Substitutions in a nanobody against a DUF1311 domain-containing protein

The target was the DUF1311 domain-containing protein of Sphingomonas paeninsulae: MIALLIMAAAATCADATTQLEMTMCAGNDAARADVNINRQWSVTYGVMKKRDGSDKTRGGGPGYAPTLLAAQRAWLQFRDKQCVVEGLEYSGGSMQPMIIASCRARMTDMRTKQLAKLVESK

The starting nanobody, numbered sequentially along its chain, was: QVQLVESGGGLVQAGGSLRLSCAASGSDFIGRTMGWYRQAPGKQRDFLAVIAKSGRQRYADSVKGRFTISRDNAKNTAYLQMNSLKVEDTAVYYCAAFLYGEYWTLYWGQGTQVTVSS

This is the structural model for those sequences.
Amino acid sequence: MIALLIMAAAATCADATTQLEMTMCAGNDAARADVNINRQWSVTYGVMKKRDGSDKTRGGGPGYAPTLLAAQRAWLQFRDKQCVVEGLEYSGGSMQPMIIASCRARMTDMRTKQLAKLVESK
Amino acid sequence: QVQLVESGGGLVQAGGSLRLSCAASGSDFIGRTMGWYRQAPGKQRDFLAVIAKSGRQRYADSVKGRFTISRDNAKNTAYLQMNSLKVEDTAVYYCAAFLYGEYWTLYWGQGTQVTVSS
């Protein structure tokens, strides 16, 4: 089921030529990126909470999990504002939603990789 | 990452012809759709033509019958043949690539000037 849907979307997007088709493809990428970051967030945040429970060196300040949560909230605001900026070059045009969605997908996948790196073994 | 380099621009008399080339280099030219856009001074960047990997094409109404997009996947190159040029076609012409791999991502070339004189 999932593999069949992915193949159909890939074939459709490989042949996209209208602005509507291209915007839908960028939107699909943004939706996939959102699913992936939510999955990675659960893993990374869980590890950070576990580190807080076992860390005996922390003074009186925030631990790993609250610090990461603050960083994630700042990143979310940055992503949304940056993607609006990128879309402004196309303001009032039919390309604007495609550019915003493509930016959202790119920045979200980059953040997912950053979150994954925080919990990679060395 | 993809780099797009346009060439073939220049000065041409009205009624003349010009062929633009867009050489793509980097991770994946063969992914998706290549396109041509143009931007005249003080105007937004306007769609002209796109060509999918399969050869499926689409044109803006303003250039149908005068402009032809094509691609050579072996050379990682897209072309825009422009015939019956008008002074109104004077603009910077940009190649675009819409990649499929990691994301549906738009890349632009640096642009090539086309000037049509009367």

All structures and binding outcomes here are computational predictions, and none came from an experiment.

The first variant made the substitution Tyr100→Met in the nanobody's CDR3 loop, where the tyrosine had no stable contact with the target. Predicted binding was essentially unchanged. Methionine reached the target's Cys13, apparently to little benefit, and the starting design remained the baseline.

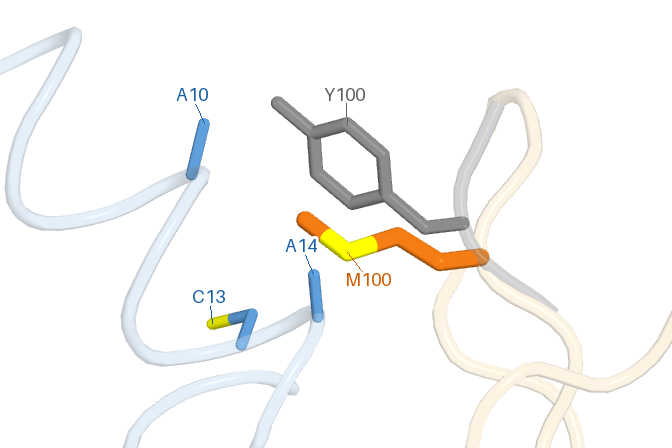
Tyr100→Met near target Cys13 and Ala14, with the old side chain gray, the new one orange and target residues blue. These views use one predicted model apiece and draw its polar contacts as dashes; the description keeps to bonds found in a majority of the models.

Trp104→Ile replaced a CDR3 residue that lay against target Cys13, Ala16, Met22, Cys25, Ala26 and Met98, with backbone hydrogen bonds to Asp29 and Ser102. Predicted affinity increased, and this variant became the baseline. Isoleucine kept only Cys25, Ala26, Met98 and the bond to Ser102. A compact hydrophobic side chain may fit this helical surface more comfortably than a bulky indole.

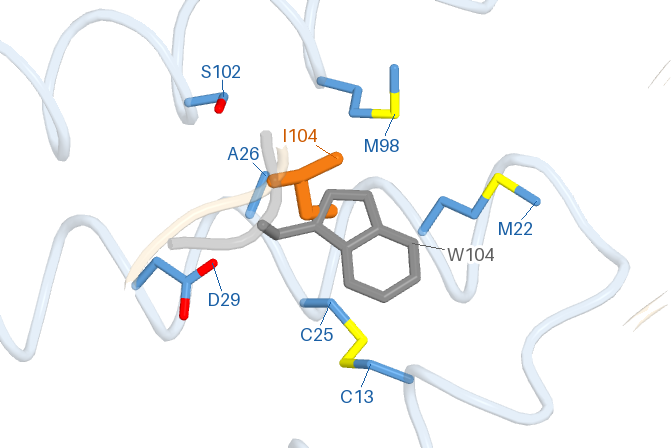
Trp104→Ile among target Cys25, Ala26 and Met98.

Next came Tyr100→Asp, Ile104→Leu and Leu106→Asp together, all in CDR3. In the new baseline, Tyr100 touched target Cys13 and Ala14, Ile104 held the contacts just described, and Leu106 rested on Tyr90, Met95 and Ile99. Predicted binding was greatly reduced, and the variant was dropped. It could not be placed reliably on the target. A charge at the hydrophobic site of Leu106 was plausibly costly, but no substitution could be blamed individually.

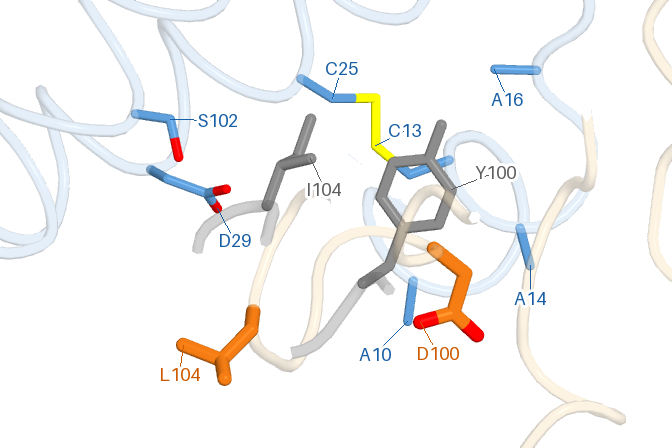
Ile104→Leu and Tyr100→Asp, overlaid on the earlier design's pose near target Cys13, Ala14 and Cys25.

Leu106→Tyr, on its own, put an aromatic ring in place of the leucine that met target Tyr90, Met95 and Ile99. Predicted affinity decreased, so leucine stayed. Tyrosine still touched Tyr90 and Ile99 but lost Met95, suggesting that a flat, longer side chain matched this patch less well.

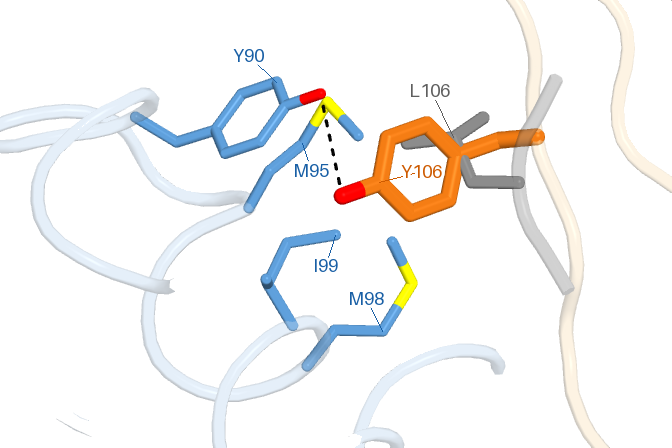
Leu106→Tyr beside target Tyr90, Met95 and Ile99.

Phe98→His altered the CDR3 ring that sat against three target methionines, Met22, Met95 and Met98. This reduced predicted binding and was not kept. The variant's position on the target was uncertain. Methionines pack well against nonpolar aromatic rings, and the smaller, more polar imidazole was probably a poorer partner.

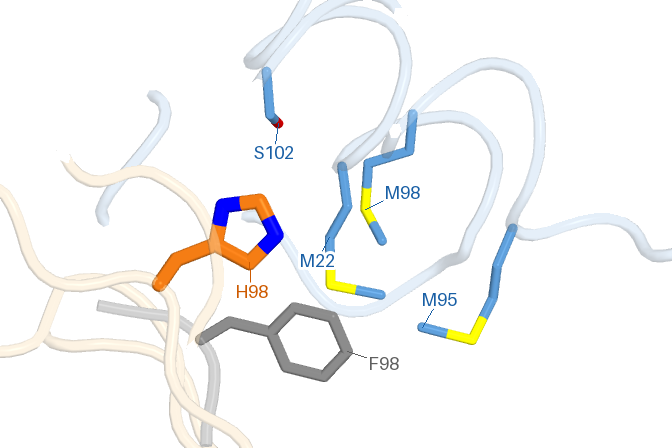
Phe98→His among target Met22, Met95 and Met98.

Leu106→Gln tested a neutral, polar side chain where leucine contacted target Tyr90, Met95 and Ile99. Predicted affinity decreased sharply, and the baseline stood. No dependable binding arrangement emerged. Burying an amide without hydrogen-bond partners is costly, which might explain why glutamine fared worse than the largely hydrophobic tyrosine.

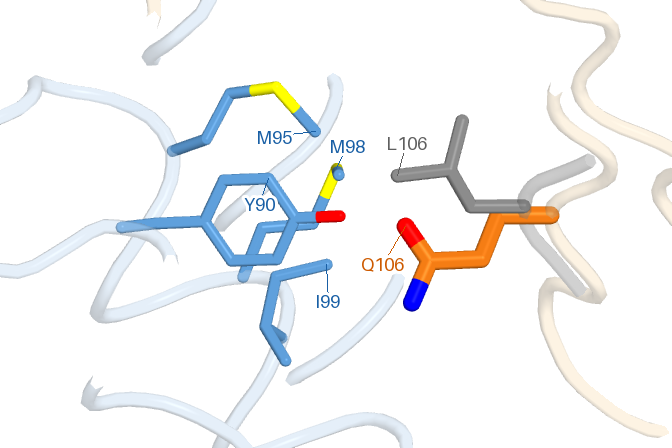
Leu106→Gln facing target Tyr90, Met95 and Ile99.

In CDR1, Arg32→Thr replaced a nanobody arginine that made no consistent contact with the target. Predicted binding improved, and the substitution was carried forward. Threonine only grazed target Ala14, too little to explain the gain. An indirect effect on loop shape or charge was possible.

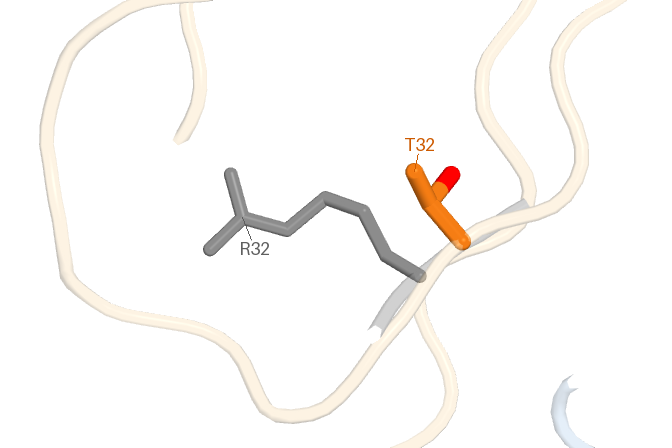
Arg32→Thr, with no target residue near enough to be drawn.

Glu102→Ser changed a CDR3 glutamate that brushed target Asp29. With serine, predicted affinity increased, giving a new baseline. The small side chain lay lightly against Asp29 and Asp109. Since both are acidic, the likely benefit was the removal of a repelling negative charge.

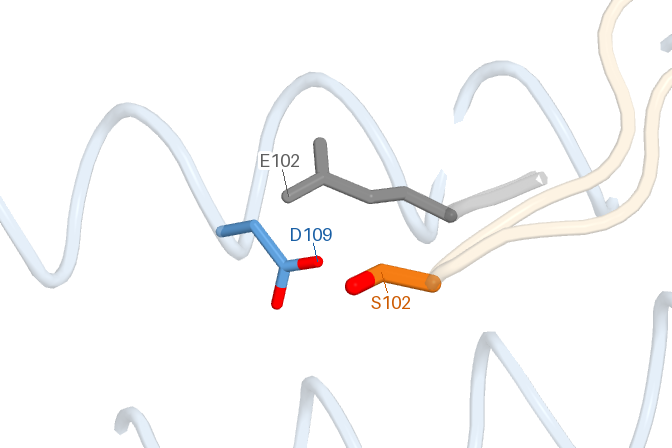
Glu102→Ser near target Asp109.

The following variant combined Val50→Ser in CDR2 with Tyr100→Ser and Ser102→Tyr. Val50 had rested on target Thr17 and Tyr100 on Cys13 and Ala14, while Ser102 had skimmed Asp29 and Asp109. The set was discarded after a large decrease in predicted affinity. Ser50 hydrogen-bonded to the backbone of target Thr17, Ser100 kept only Cys13, and Tyr102 hydrogen-bonded to Arg32 and Asp109. The new bonds may not have repaid the packing lost at nanobody positions 50 and 100, though the three effects could not be separated.

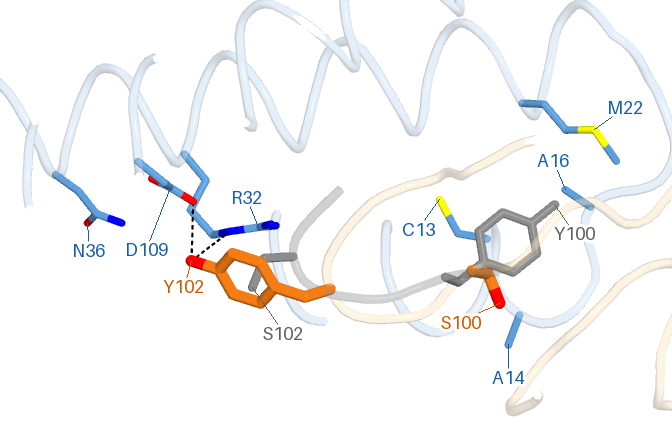
Ser102→Tyr and Tyr100→Ser near target Cys13, Ala14, Arg32 and Asp109.

Tyr100→Thr alone put a short, branched residue where the ring touched target Cys13 and Ala14. Predicted binding was strongly reduced, and tyrosine was retained. Threonine kept both partners, and other nanobody residues even gained contacts, so the contacts did not explain the loss. Because methionine had been tolerated in the starting design, a larger side chain, or one unbranched near the backbone, may suit this loop better.

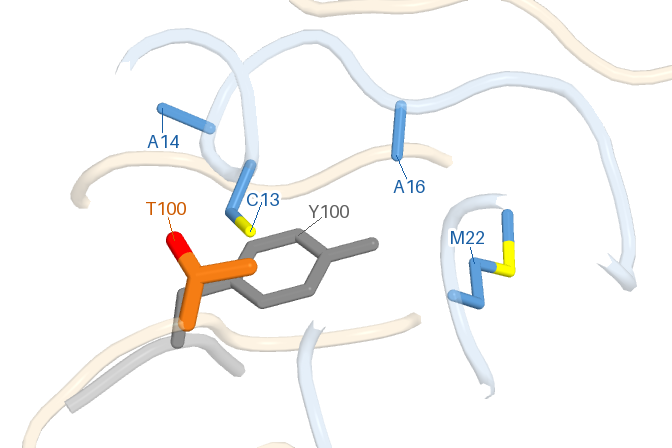
Tyr100→Thr beside target Cys13 and Ala14.

Thr33→Ile in CDR1, Arg56→Lys in CDR2 and Tyr100→His were then made together. Thr33 had hydrogen-bonded to the backbone of target Ala14, and Tyr100 had touched Cys13 and Ala14. Arg56 had lain against Asp15 and Thr17, hydrogen-bonded to the Asp15 backbone, and formed salt bridges with Asp15 and Glu21. Predicted affinity increased, and all three entered the baseline. Ile33 packed against target Ala16 and Met22, while His100 touched Cys13 and hydrogen-bonded to Asp29. Lys56 lost the salt bridges but kept the other contacts. The added hydrophobic packing and the histidine's bond could each have helped, but neither was tested alone.

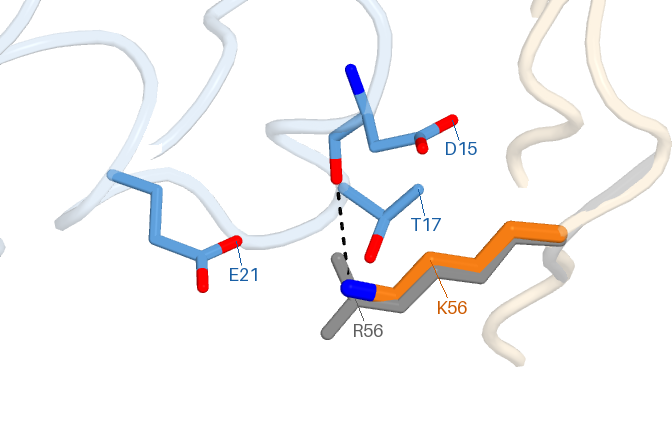
Arg56→Lys near target Asp15, Thr17 and Glu21.

Tyr103→Val shortened a CDR3 residue that lay across target Ala105 and Arg106. Predicted binding was reduced, leaving the baseline as it was. Valine reached only Ala105. The nanobody's Ile104 gained a backbone bond to target Asp29 but lost Met98, and His100 let go of Asp29. The tyrosine's reach probably both covered the arginine and steadied the loop.

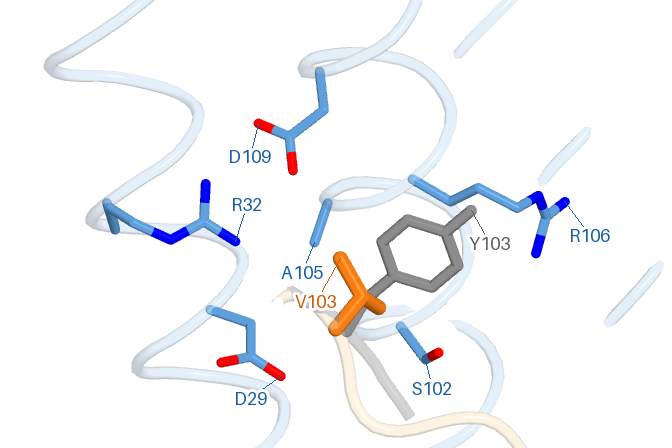
Tyr103→Val beside target Ala105 and Arg106.

Another variant joined Phe98→Gln, Ile104→Ala and Leu106→Tyr. Phe98 had contacted target Met22, Met95 and Met98, Ile104 had met Ala26 and Met98, and Leu106 had covered Tyr90, Met95 and Ile99. Predicted affinity decreased greatly, and none was adopted. The nanobody shifted on the target: Gln98 scarcely reached Met98, Ala104 moved to Asp29 and Ala105, and Tyr106 touched only Met98. Disturbing the hydrophobic center in three places was the likely cause, although only Leu106→Tyr had been shown unfavorable by itself.

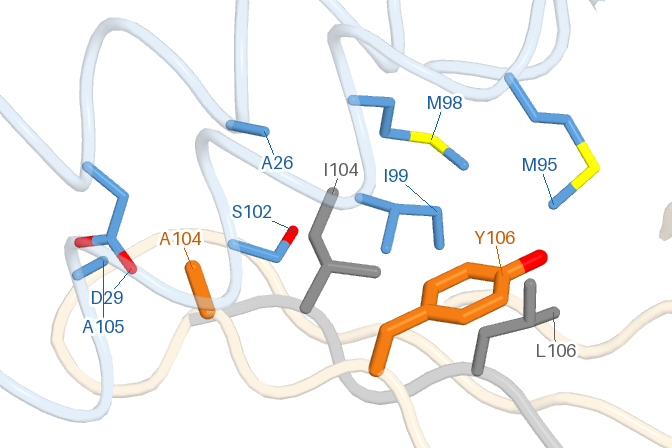
Ile104→Ala and Leu106→Tyr near target Ala26, Met95, Met98 and Ile99.

Ile33→Met swapped the branched CDR1 residue touching target Ala16 and Met22 for a longer, flexible one. The result was reduced predicted binding, so isoleucine remained. Methionine kept Met22 but lost Ala16, and nanobody Lys56 lost its bond to the target's Asp15 backbone. Despite some new CDR3 contacts, the hold on this target loop seemed to loosen.

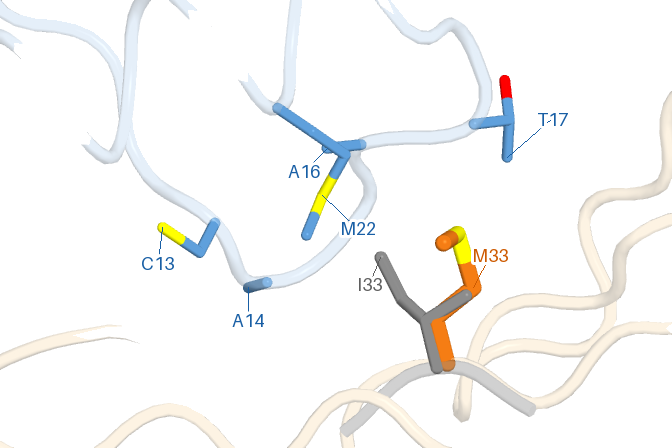
Ile33→Met near target Ala16 and Met22.

Val50→Ile enlarged the CDR2 residue resting on target Thr17. Predicted affinity was about the same, and the baseline kept valine. Isoleucine touched Met22 as well as Thr17, so the site appeared to have room for the extra carbon without rewarding it.

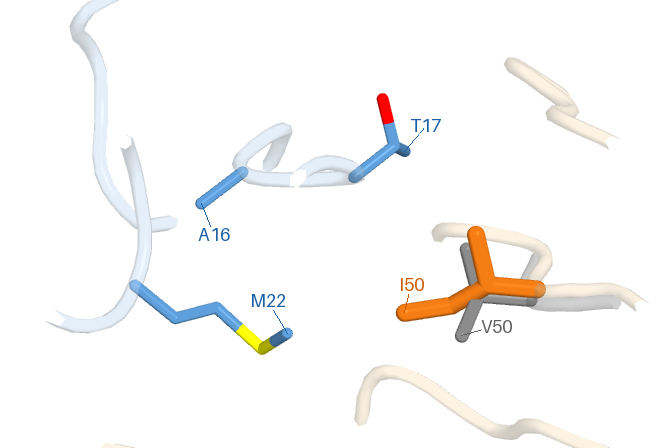
Val50→Ile beside target Thr17 and Met22.

Ser102→Arg replaced the nanobody serine, whose backbone by then hydrogen-bonded to target Arg32. Predicted binding was effectively unchanged, and serine stayed. Arginine formed a salt bridge with target Asp109 but also approached the positively charged Lys113, so attraction and repulsion may have cancelled.

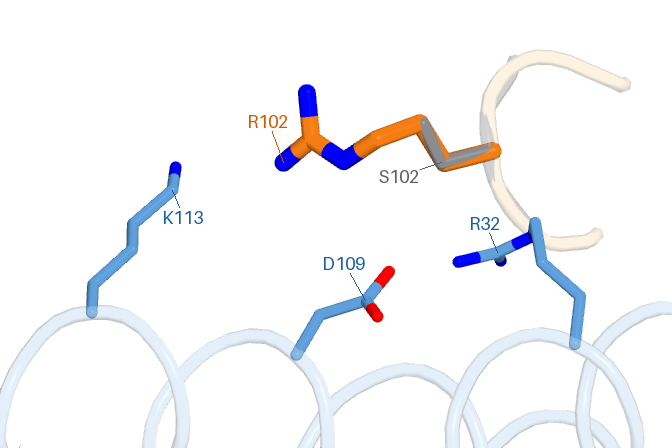
Ser102→Arg near target Arg32, Asp109 and Lys113.

The best design overall carried Arg32→Thr, Thr33→Ile, Arg56→Lys, Tyr100→His, Glu102→Ser and Trp104→Ile. Its interface was modelled with confidence, and its predicted binding was much improved over the start. Its sequence was: QVQLVESGGGLVQAGGSLRLSCAASGSDFIGTIMGWYRQAPGKQRDFLAVIAKSGKQRYADSVKGRFTISRDNAKNTAYLQMNSLKVEDTAVYYCAAFLHGSYITLYWGQGTQVTVSS

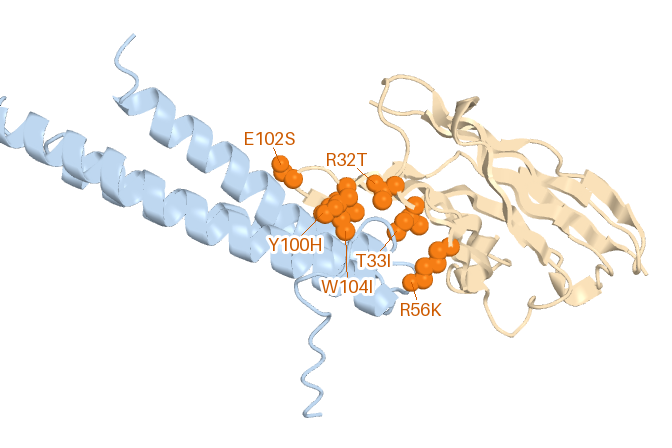
The final complex, with the target pale blue, the nanobody pale orange and the substituted side chains as orange spheres.

Taken together, the predictions favored well-fitted hydrophobic side chains on the target's methionine-rich helical face. That meant nanobody Phe98 against target Met22, Met95 and Met98, Ile104 against Ala26 and Met98, and Leu106 against Tyr90, Met95 and Ile99. The framework's Tyr37 and Trp108, never varied, also covered Met95. At the edge, Tyr103 was preferred to valine for reaching target Arg106.

Along the target loop from Cys13 to Thr18, the favored design had Thr32, branched Ile33 and Val50, with isoleucine equally acceptable at 50. Its Ser54 and Lys56 hydrogen-bonded to target Asp15, and Arg58 lay on Thr17 and Thr18. Near target Asp29, it had His100 and tolerated either serine or arginine at 102.

The predictions argued against polar residues at nanobody positions 98 and 106, tyrosine at 106, tryptophan at 104, glutamate at 102, threonine at 100, methionine at 33 and arginine at 32. They also gave no reason to pursue extra contacts or salt bridges for their own sake, since fit and chemical match appeared to matter more.